Q: The target is the molybdopterin synthase sulfur carrier subunit from Coemansia.

Target sequence: MVKVLYFAAARDYAGKEFDEVKLDKAAVGDKEPVLSSLLSHVEKLHAGVARILPTSLIAVNGEYCLDEHSAVVLRDSDEVAIIPPVSGG

Starting minibinder: SPPRRYARRIRENEGRSSSAGTFKAFARALAEDFNLDMGEVEELERAGNDFELLPPKNVRILYQIGTVLLSEPSQENRRRLLRIFIRAIRKFA

Predicted complex (target, then binder):
């Protein structure tokens, strides 16, 4: 299981503080489970989160992911944080 | 309370200035609001010293983490976001 943490607007759109997602949802076919596939699954779970994901920052196990979402391999008990922008007003 | 007033003042100035001093003051106000230990405060202060040297895109990333941190009501989630913030600064340095 991977824990997907929703902050700010992402929490509002998801209607919950987190989801626990089975690793096989992040694996497509026989490939290793990766962050990009997990995020695609999250988009299917929550349409509102899908709209803000392109402008969201992603952290895995407390570390910001620079720009290689698809290259990050996920393991059991990993935590993925979705950090959306907050409107200035 | 002085910490909340200080945090509010930093938010009000965010659109006018993006200096490292503003980020350092903002991060310090949050550390006081959460009663962080001295090690966490020292890491946060050290991280703030490097903001002026960062590329604009890295400063923008830190602003986004920080603004979400400010809006977060849960103390546990604020600590998670603060750790992400500090680790991002270290990665950029």
């Amino acid at each position: 299981m991977v824990k997907v943490l929703y902050f700010a607007a992402a929490r509002d759109y998801a209607g919950k503080e987190f989801d626990e997602v089975k690793l096989d949802k992040a694996a497509v076919g026989d490939k290793e489970p990766v962050l990009s596939s997990l995020l695609s699954h999250v988009e299917k779970l929550h349409a509102g989160v899908a709209r803000i994901l392109p402008t969201s920052l992603i952290a895995v196990n407390g570390e910001y992911c620079l720009d290689e979402h698809s290259a990050v391999v996920l393991r059991d008990s990993d935590e993925v944080a979705i950090i959306p922008p907050v409107s200035g007003g | 309370s002085p910490p909340r007033r200080y945090a509010r003042r930093i938010r009000e100035n965010e659109g006018r200035s993006s200096s490292a001093g503003t980020f350092k003051a903002f991060a310090r106000a949050l550390a006081e609001d959460f009663n962080l230990d001295m090690g966490e405060v020292e890491e946060l202060e050290r991280a703030g010293n490097d903001f002026e040297l960062l590329p604009p895109k890295n400063v923008r990333i830190l602003y986004q983490i920080g603004t979400v941190l400010l809006s977060e009501p849960s103390q546990e989630n604020r600590r998670r976001l603060l750790r992400i913030f500090i680790r991002a600064i270290r990665k950029f340095a």

All structures here are models, so every effect on binding is a prediction rather than a measurement.

In the first round, what happens with lysine in place of the binder's Arg80?

A: Predicted binding is about the same, so the starting design remains the running best. Arg80, in the binder's fifth helix, rests against the target's Leu5 and sits near the like-charged Lys3. Lysine gives up the Leu5 contact and keeps the positive charge, so any repulsion probably persists. Elsewhere, the binder's Val68 gains contact with the target's Phe7.

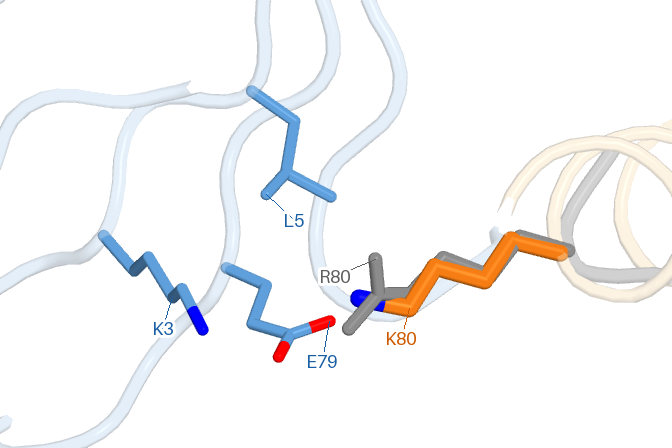
Lysine in place of Arg80, with the old side chain in gray, the new one in orange and the target's Lys3, Leu5 and Glu79 in blue. Dashes in these pictures mark polar contacts in a single prediction; some don't hold up in repeat predictions, and the text doesn't count them.

Q: What about proline in place of the binder's Ile65?

A: It is predicted to bind far worse and is dropped. Ile65, in the fourth helix, lies against the target's Leu57, whereas the proline variant cannot be placed reliably on the target. Proline lacks a backbone hydrogen-bond donor, so it may distort this helix as well as remove a hydrophobic contact.

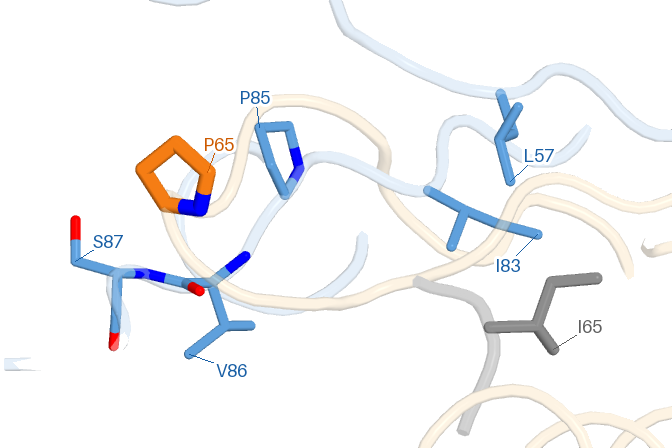
Proline in place of Ile65, overlaid on the earlier design's pose, with the target's Leu57, Ile83, Pro85, Val86 and Ser87.

Q: How does glutamate in place of the binder's Leu81 fare?

A: It comes out far behind in the prediction and is discarded. Leu81 reaches from the fifth helix to Phe7 and Ile83, nonpolar residues on the target's strands. With glutamate, no dependable binding arrangement emerges. The likely reason is the cost of burying a charge against a surface that offers nothing to replace its bonds to water.

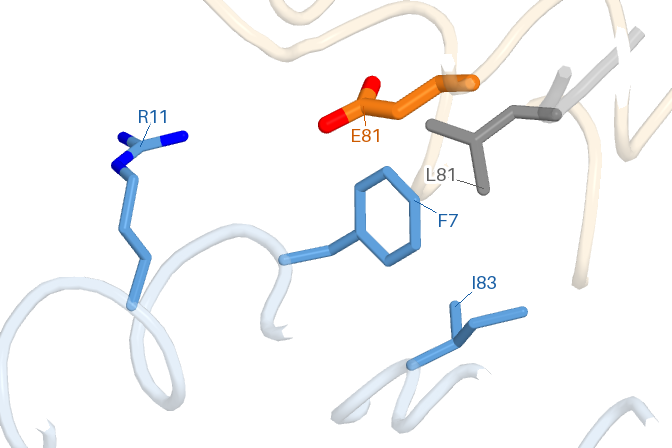
Glutamate in place of Leu81, with the target's Phe7, Arg11 and Ile83.

Q: And tyrosine in place of the binder's Gln64?

A: The calculation disfavors it, so glutamine stays. From the fourth helix, Gln64 hydrogen-bonds to the backbone of the target's Thr55 and Ile83 and nestles against Leu57, Pro84 and Pro85. Tyrosine keeps all these partners, but the binder's Ile61 loses contact with the target's Leu57. The bulkier ring may be accommodated at its neighbor's expense.

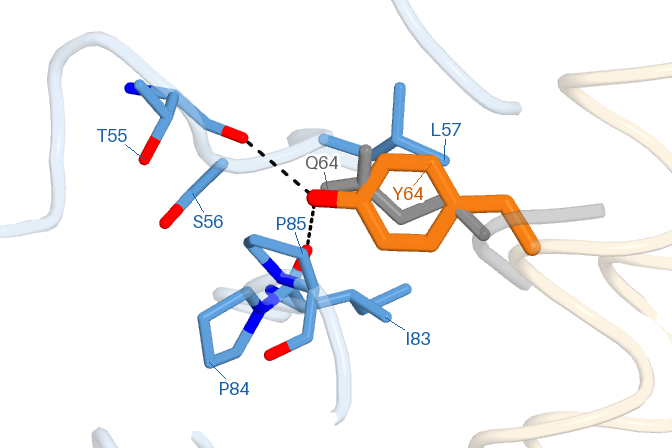
Tyrosine in place of Gln64, with the target's Thr55, Ser56, Leu57, Ile83, Pro84 and Pro85.

Q: What comes of asparagine in place of the binder's Ile84, together with leucine in place of its Arg87?

A: The pair is predicted to impair binding severely and is not kept. Both sit in the fifth helix. Ile84 covers the target's Ala59, Gly62 and Ile83, while asparagine reaches only Gly62, hydrogen-bonding to its backbone. Arg87 bonds to the backbone of the target's Asn61, while leucine merely grazes Gly62 and Glu63. A polar group now faces a nonpolar patch and a nonpolar group faces a polar loop, and either mismatch could be responsible.

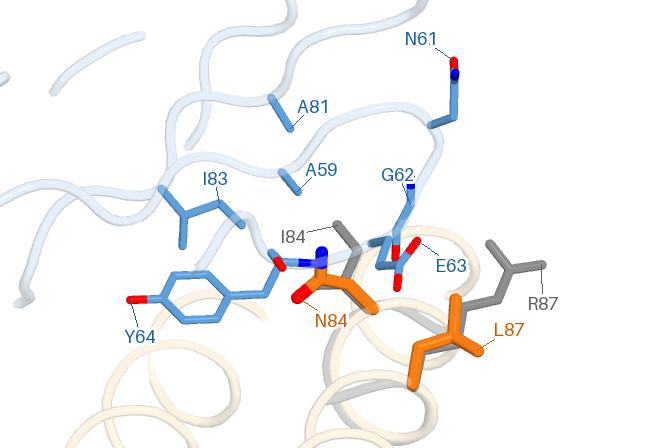
Asparagine in place of Ile84 and leucine in place of Arg87, with the target's Ala59, Asn61, Gly62, Glu63, Tyr64, Ala81 and Ile83.

Q: Suppose the binder has proline in place of Ser17 and asparagine in place of Arg87?

A: The prediction is essentially unchanged, and so is the running best. Position 17 lies in a loop and makes no lasting target contact with either residue. Asn87 trades arginine's bond to the target's Asn61 for hydrogen bonds to the Gly62 backbone and to Glu63, which it also leans against. One set of polar contacts seems to stand in for another. The binder's Val68 again picks up the target's Phe7.

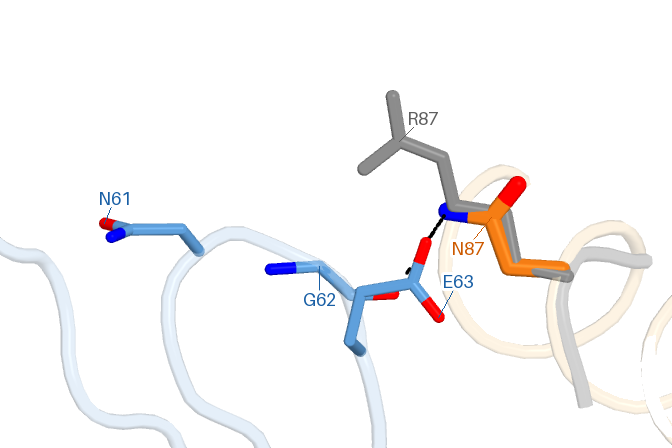
Asparagine in place of Arg87, with the target's Asn61, Gly62 and Glu63.

Q: What about glutamine in place of the binder's Pro3, with valine in place of its Leu30?

A: The calculation rates this level with the running best, and neither change is adopted. These positions, in the first and second helices, do not steadily engage the target before or after. The binder's Val68 gains the target's Phe7 and Ala8, with no evident benefit.

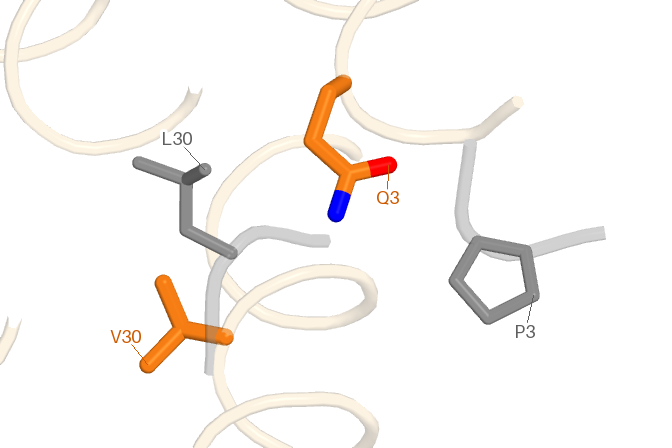
Glutamine in place of Pro3 and valine in place of Leu30, with the old binder overlaid on the new pose and no target residue near enough to draw.

Q: How does valine in place of the binder's Thr67 do?

A: It is predicted to bind about as well, so threonine stays. Both side chains meet the target's Val86 from the fourth helix. They have nearly the same branched shape, which suggests that shape matters more here than threonine's hydroxyl.

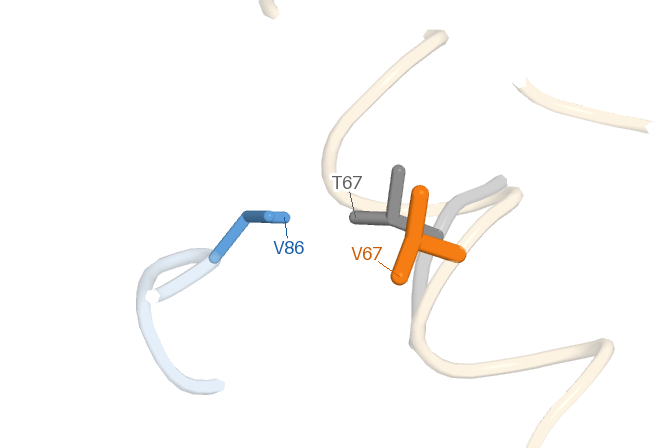
Valine in place of Thr67, with the target's Val86.

Q: And glutamate in place of the binder's Arg4?

A: Predicted binding holds steady, and the change is set aside. Neither residue at this first-helix position keeps contact with the target, which probably explains why reversing the charge matters so little.

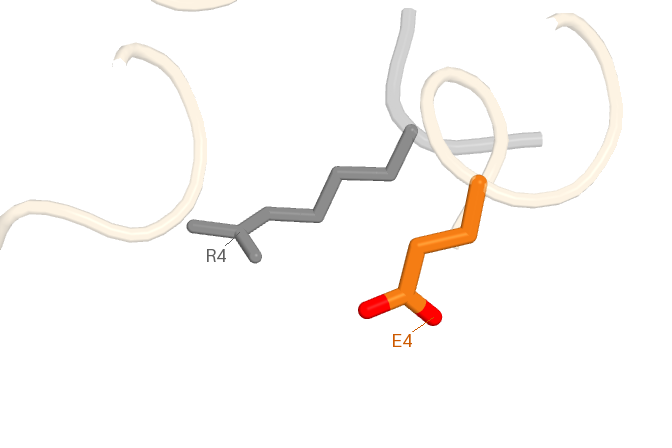
Glutamate in place of Arg4, with the old binder overlaid on the new pose and no target residue near enough to draw.

Q: What happens with isoleucine in place of the binder's Arg9 and asparagine in place of its Arg87?

A: The pair comes out about even in the prediction, leaving the starting design as the running best. Position 9, in the first helix, has no regular target partner either way. Asn87 again exchanges the target's Asn61 for Gly62 and Glu63, and the binder's Val68 gains the target's Phe7, much as in the sixth round.

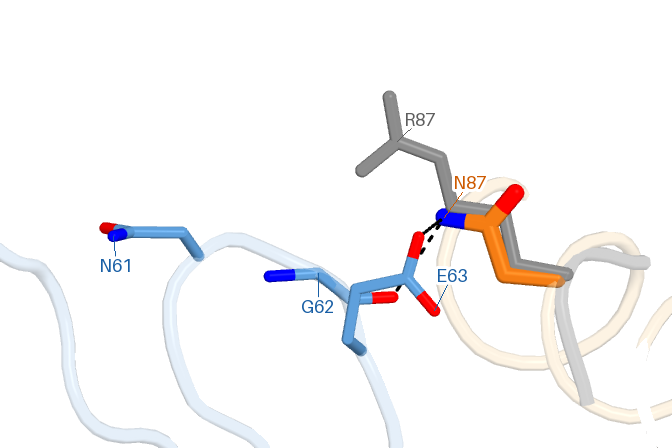
Asparagine in place of Arg87, with the target's Asn61, Gly62 and Glu63.

Q: What about tyrosine in place of the binder's Pro73, plus glutamine in place of its Ile84?

A: The calculation strongly disfavors them, and both are dropped. Pro73, in a loop, only brushes the target's Arg11, while Ile84 covers its Ala59, Gly62 and Ile83. The variant has no trustworthy placement, so its contacts cannot be read. Both polar replacements for Ile84 accompany large predicted losses, hinting that the site needs a hydrophobic side chain, though neither appears alone.

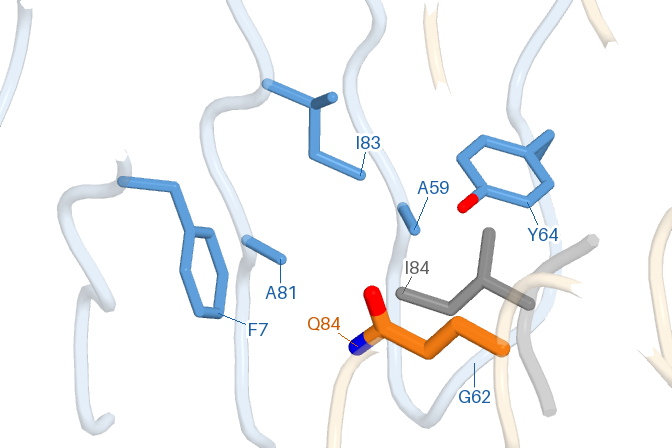
Glutamine in place of Ile84, with the target's Phe7, Ala59, Gly62, Tyr64, Ala81 and Ile83.

Q: How does isoleucine in place of the binder's Ala31 fare?

A: It is predicted to improve binding and becomes the running best. Position 31, in the second helix, makes no steady target contact with either side chain. The binder's Val68 gains the target's Phe7 and Ala8, but that also happens without benefit in the seventh round, so the contacts don't explain the result. The larger side chain might help brace the binder's own fold.

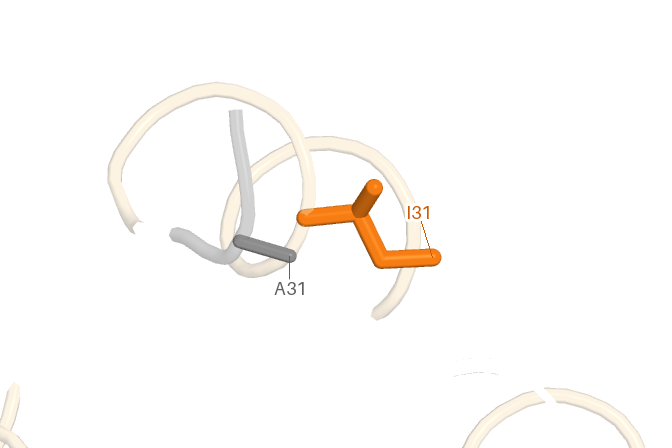
Isoleucine in place of Ala31, with no target residue near enough to draw.

Q: On that design, what comes of isoleucine in place of Leu62 and leucine in place of Phe92?

A: Together they come out ahead in the prediction, and both join Ile31 in the running best. The binder's position 62, in the fourth helix, has no lasting target contact before or after. In the Ile31 design, Phe92 in the fifth helix meets only the target's Tyr64, whereas Leu92 reaches both Tyr64 and Leu66. A flexible aliphatic side chain may fit this nonpolar patch better than a rigid ring, but neither change can be credited alone.

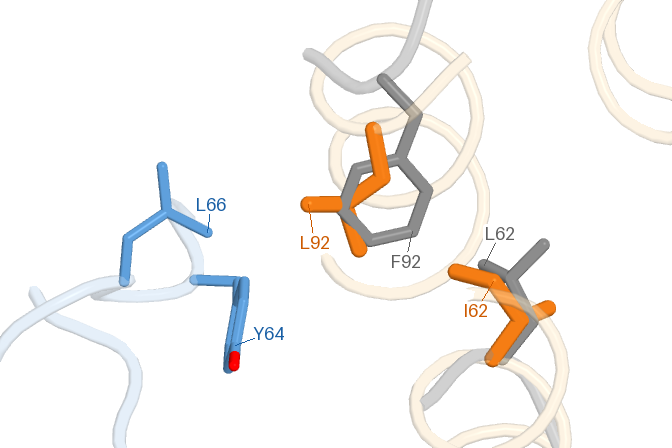
Leucine in place of Phe92 and isoleucine in place of Leu62, with the target's Tyr64 and Leu66.

Q: What about phenylalanine in place of the binder's Asn13, with asparagine in place of its Arg87?

A: This variant is predicted to bind worse and is not kept. Position 13, in the first helix, forms no steady target contact either way. In the running best, Arg87 now makes a salt bridge with the target's Glu63, which asparagine replaces with hydrogen bonds to Gly62 and Glu63. The binder's Lys91 and Leu92 also lose the target's Leu66. Asn87 may cost more now that there is a salt bridge to lose, though Phe13 could contribute.

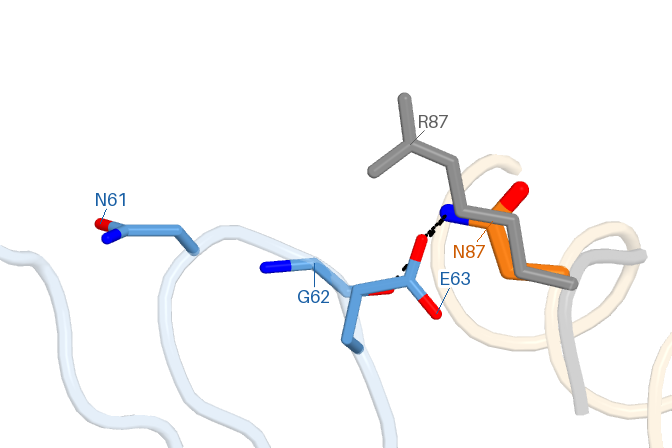
Asparagine in place of Arg87, with the target's Asn61, Gly62 and Glu63.

Q: And glutamate in place of the binder's Arg4, with asparagine in place of its Arg87?

A: The combination is predicted to diminish binding, so the running best stands. Arg4 now touches the target's Gly89, a contact glutamate lacks, and Asn87 again swaps the salt bridge for hydrogen bonds to Gly62 and Glu63. The binder's Arg83 gains a bond to the target's Asn61 backbone and contact with Gly62. The binder's Lys91 pairs with the target's Glu63 but loses its bond to the Tyr64 backbone, and both Lys91 and Leu92 leave the target's Leu66. Changes tolerated in the starting design apparently have more to disturb here, though their shares cannot be separated.

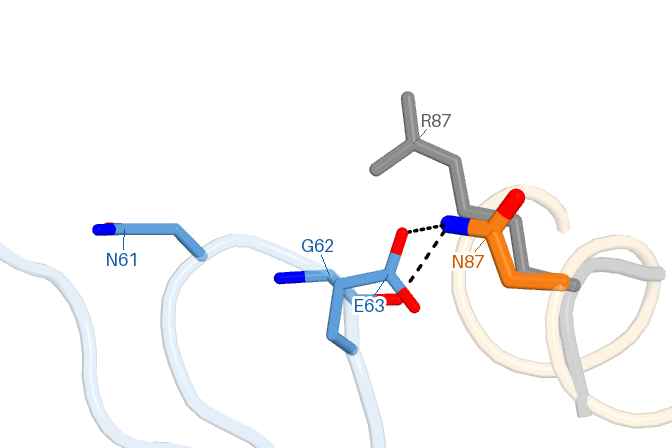
Asparagine in place of Arg87, with the target's Asn61, Gly62 and Glu63.

Q: What happens with glycine in place of the binder's Glu52?

A: It comes out behind in the prediction and is discarded. Neither residue at this third-helix position holds a target contact, but glycine tends to loosen helices, so the effect may be indirect. The binder's Arg87 gains a bond to the target's Asn61 backbone and Lys91 gains a salt bridge to its Glu63, while Lys91 and Leu92 again lose its Leu66. The added polar contacts do not seem to compensate.

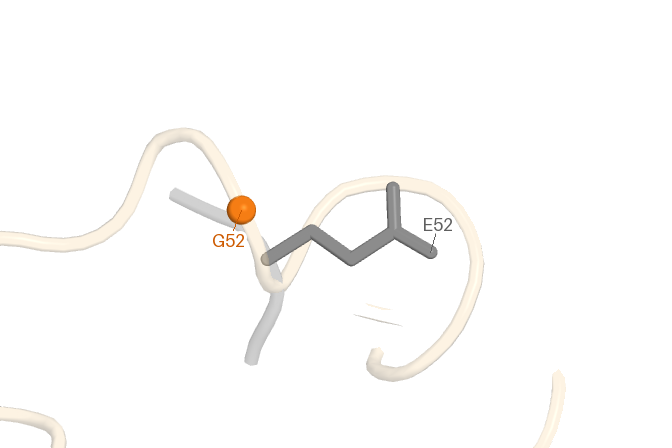
Glycine in place of Glu52, with the old binder overlaid on the new pose and no target residue near enough to draw.

Q: Which design is best overall?

A: The one with isoleucine in place of Ala31, isoleucine in place of Leu62 and leucine in place of Phe92. It is predicted to bind far better than the start, and its interface is modeled with confidence.

Final sequence: SPPRRYARRIRENEGRSSSAGTFKAFARALIEDFNLDMGEVEELERAGNDFELLPPKNVRIIYQIGTVLLSEPSQENRRRLLRIFIRAIRKLA

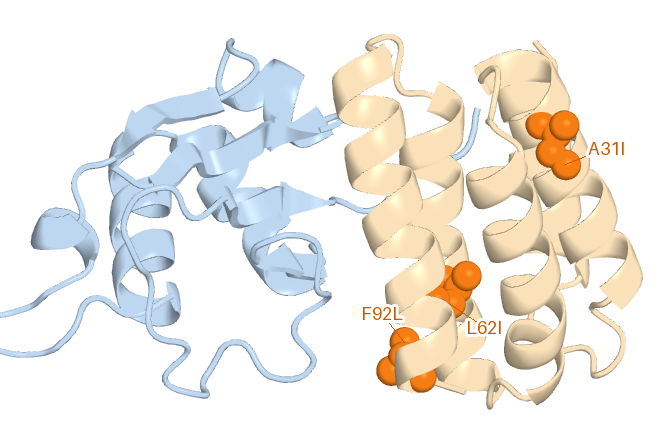
The whole final complex, with the target in pale blue, the binder in pale orange and the side chains that differ from the start as orange spheres.

Q: What does this target want from a binder?

A: The predictions favor hydrophobic side chains from the binder's fourth and fifth helices over the target's nonpolar strands. The binder's Ile61 and Ile65 meet the target's Leu57, its Val68 and Leu81 meet Phe7 and Ile83, and its Ile84 covers Ala59, Gly62 and Ile83. Binder position 67 accepts threonine or valine. Leu92 spans the target's Tyr64 and Leu66, and loss of the Leu66 contact repeatedly accompanies weaker predicted binding.

Around that core, the favored design uses polar side chains. Its Gln64 and Lys91 hydrogen-bond to the target's backbone, while its Glu72, Arg80 and Arg87 pair with the target's Arg11, Glu79 and Glu63, respectively. Away from the interface, isoleucine is favored at binder position 31.

On the binder, the predictions argue against proline at 65, a negative charge at 81, a bulky ring at 64 and glycine at 52. More tentatively, they disfavor polar residues at 84 and giving up Arg87 once it forms its salt bridge.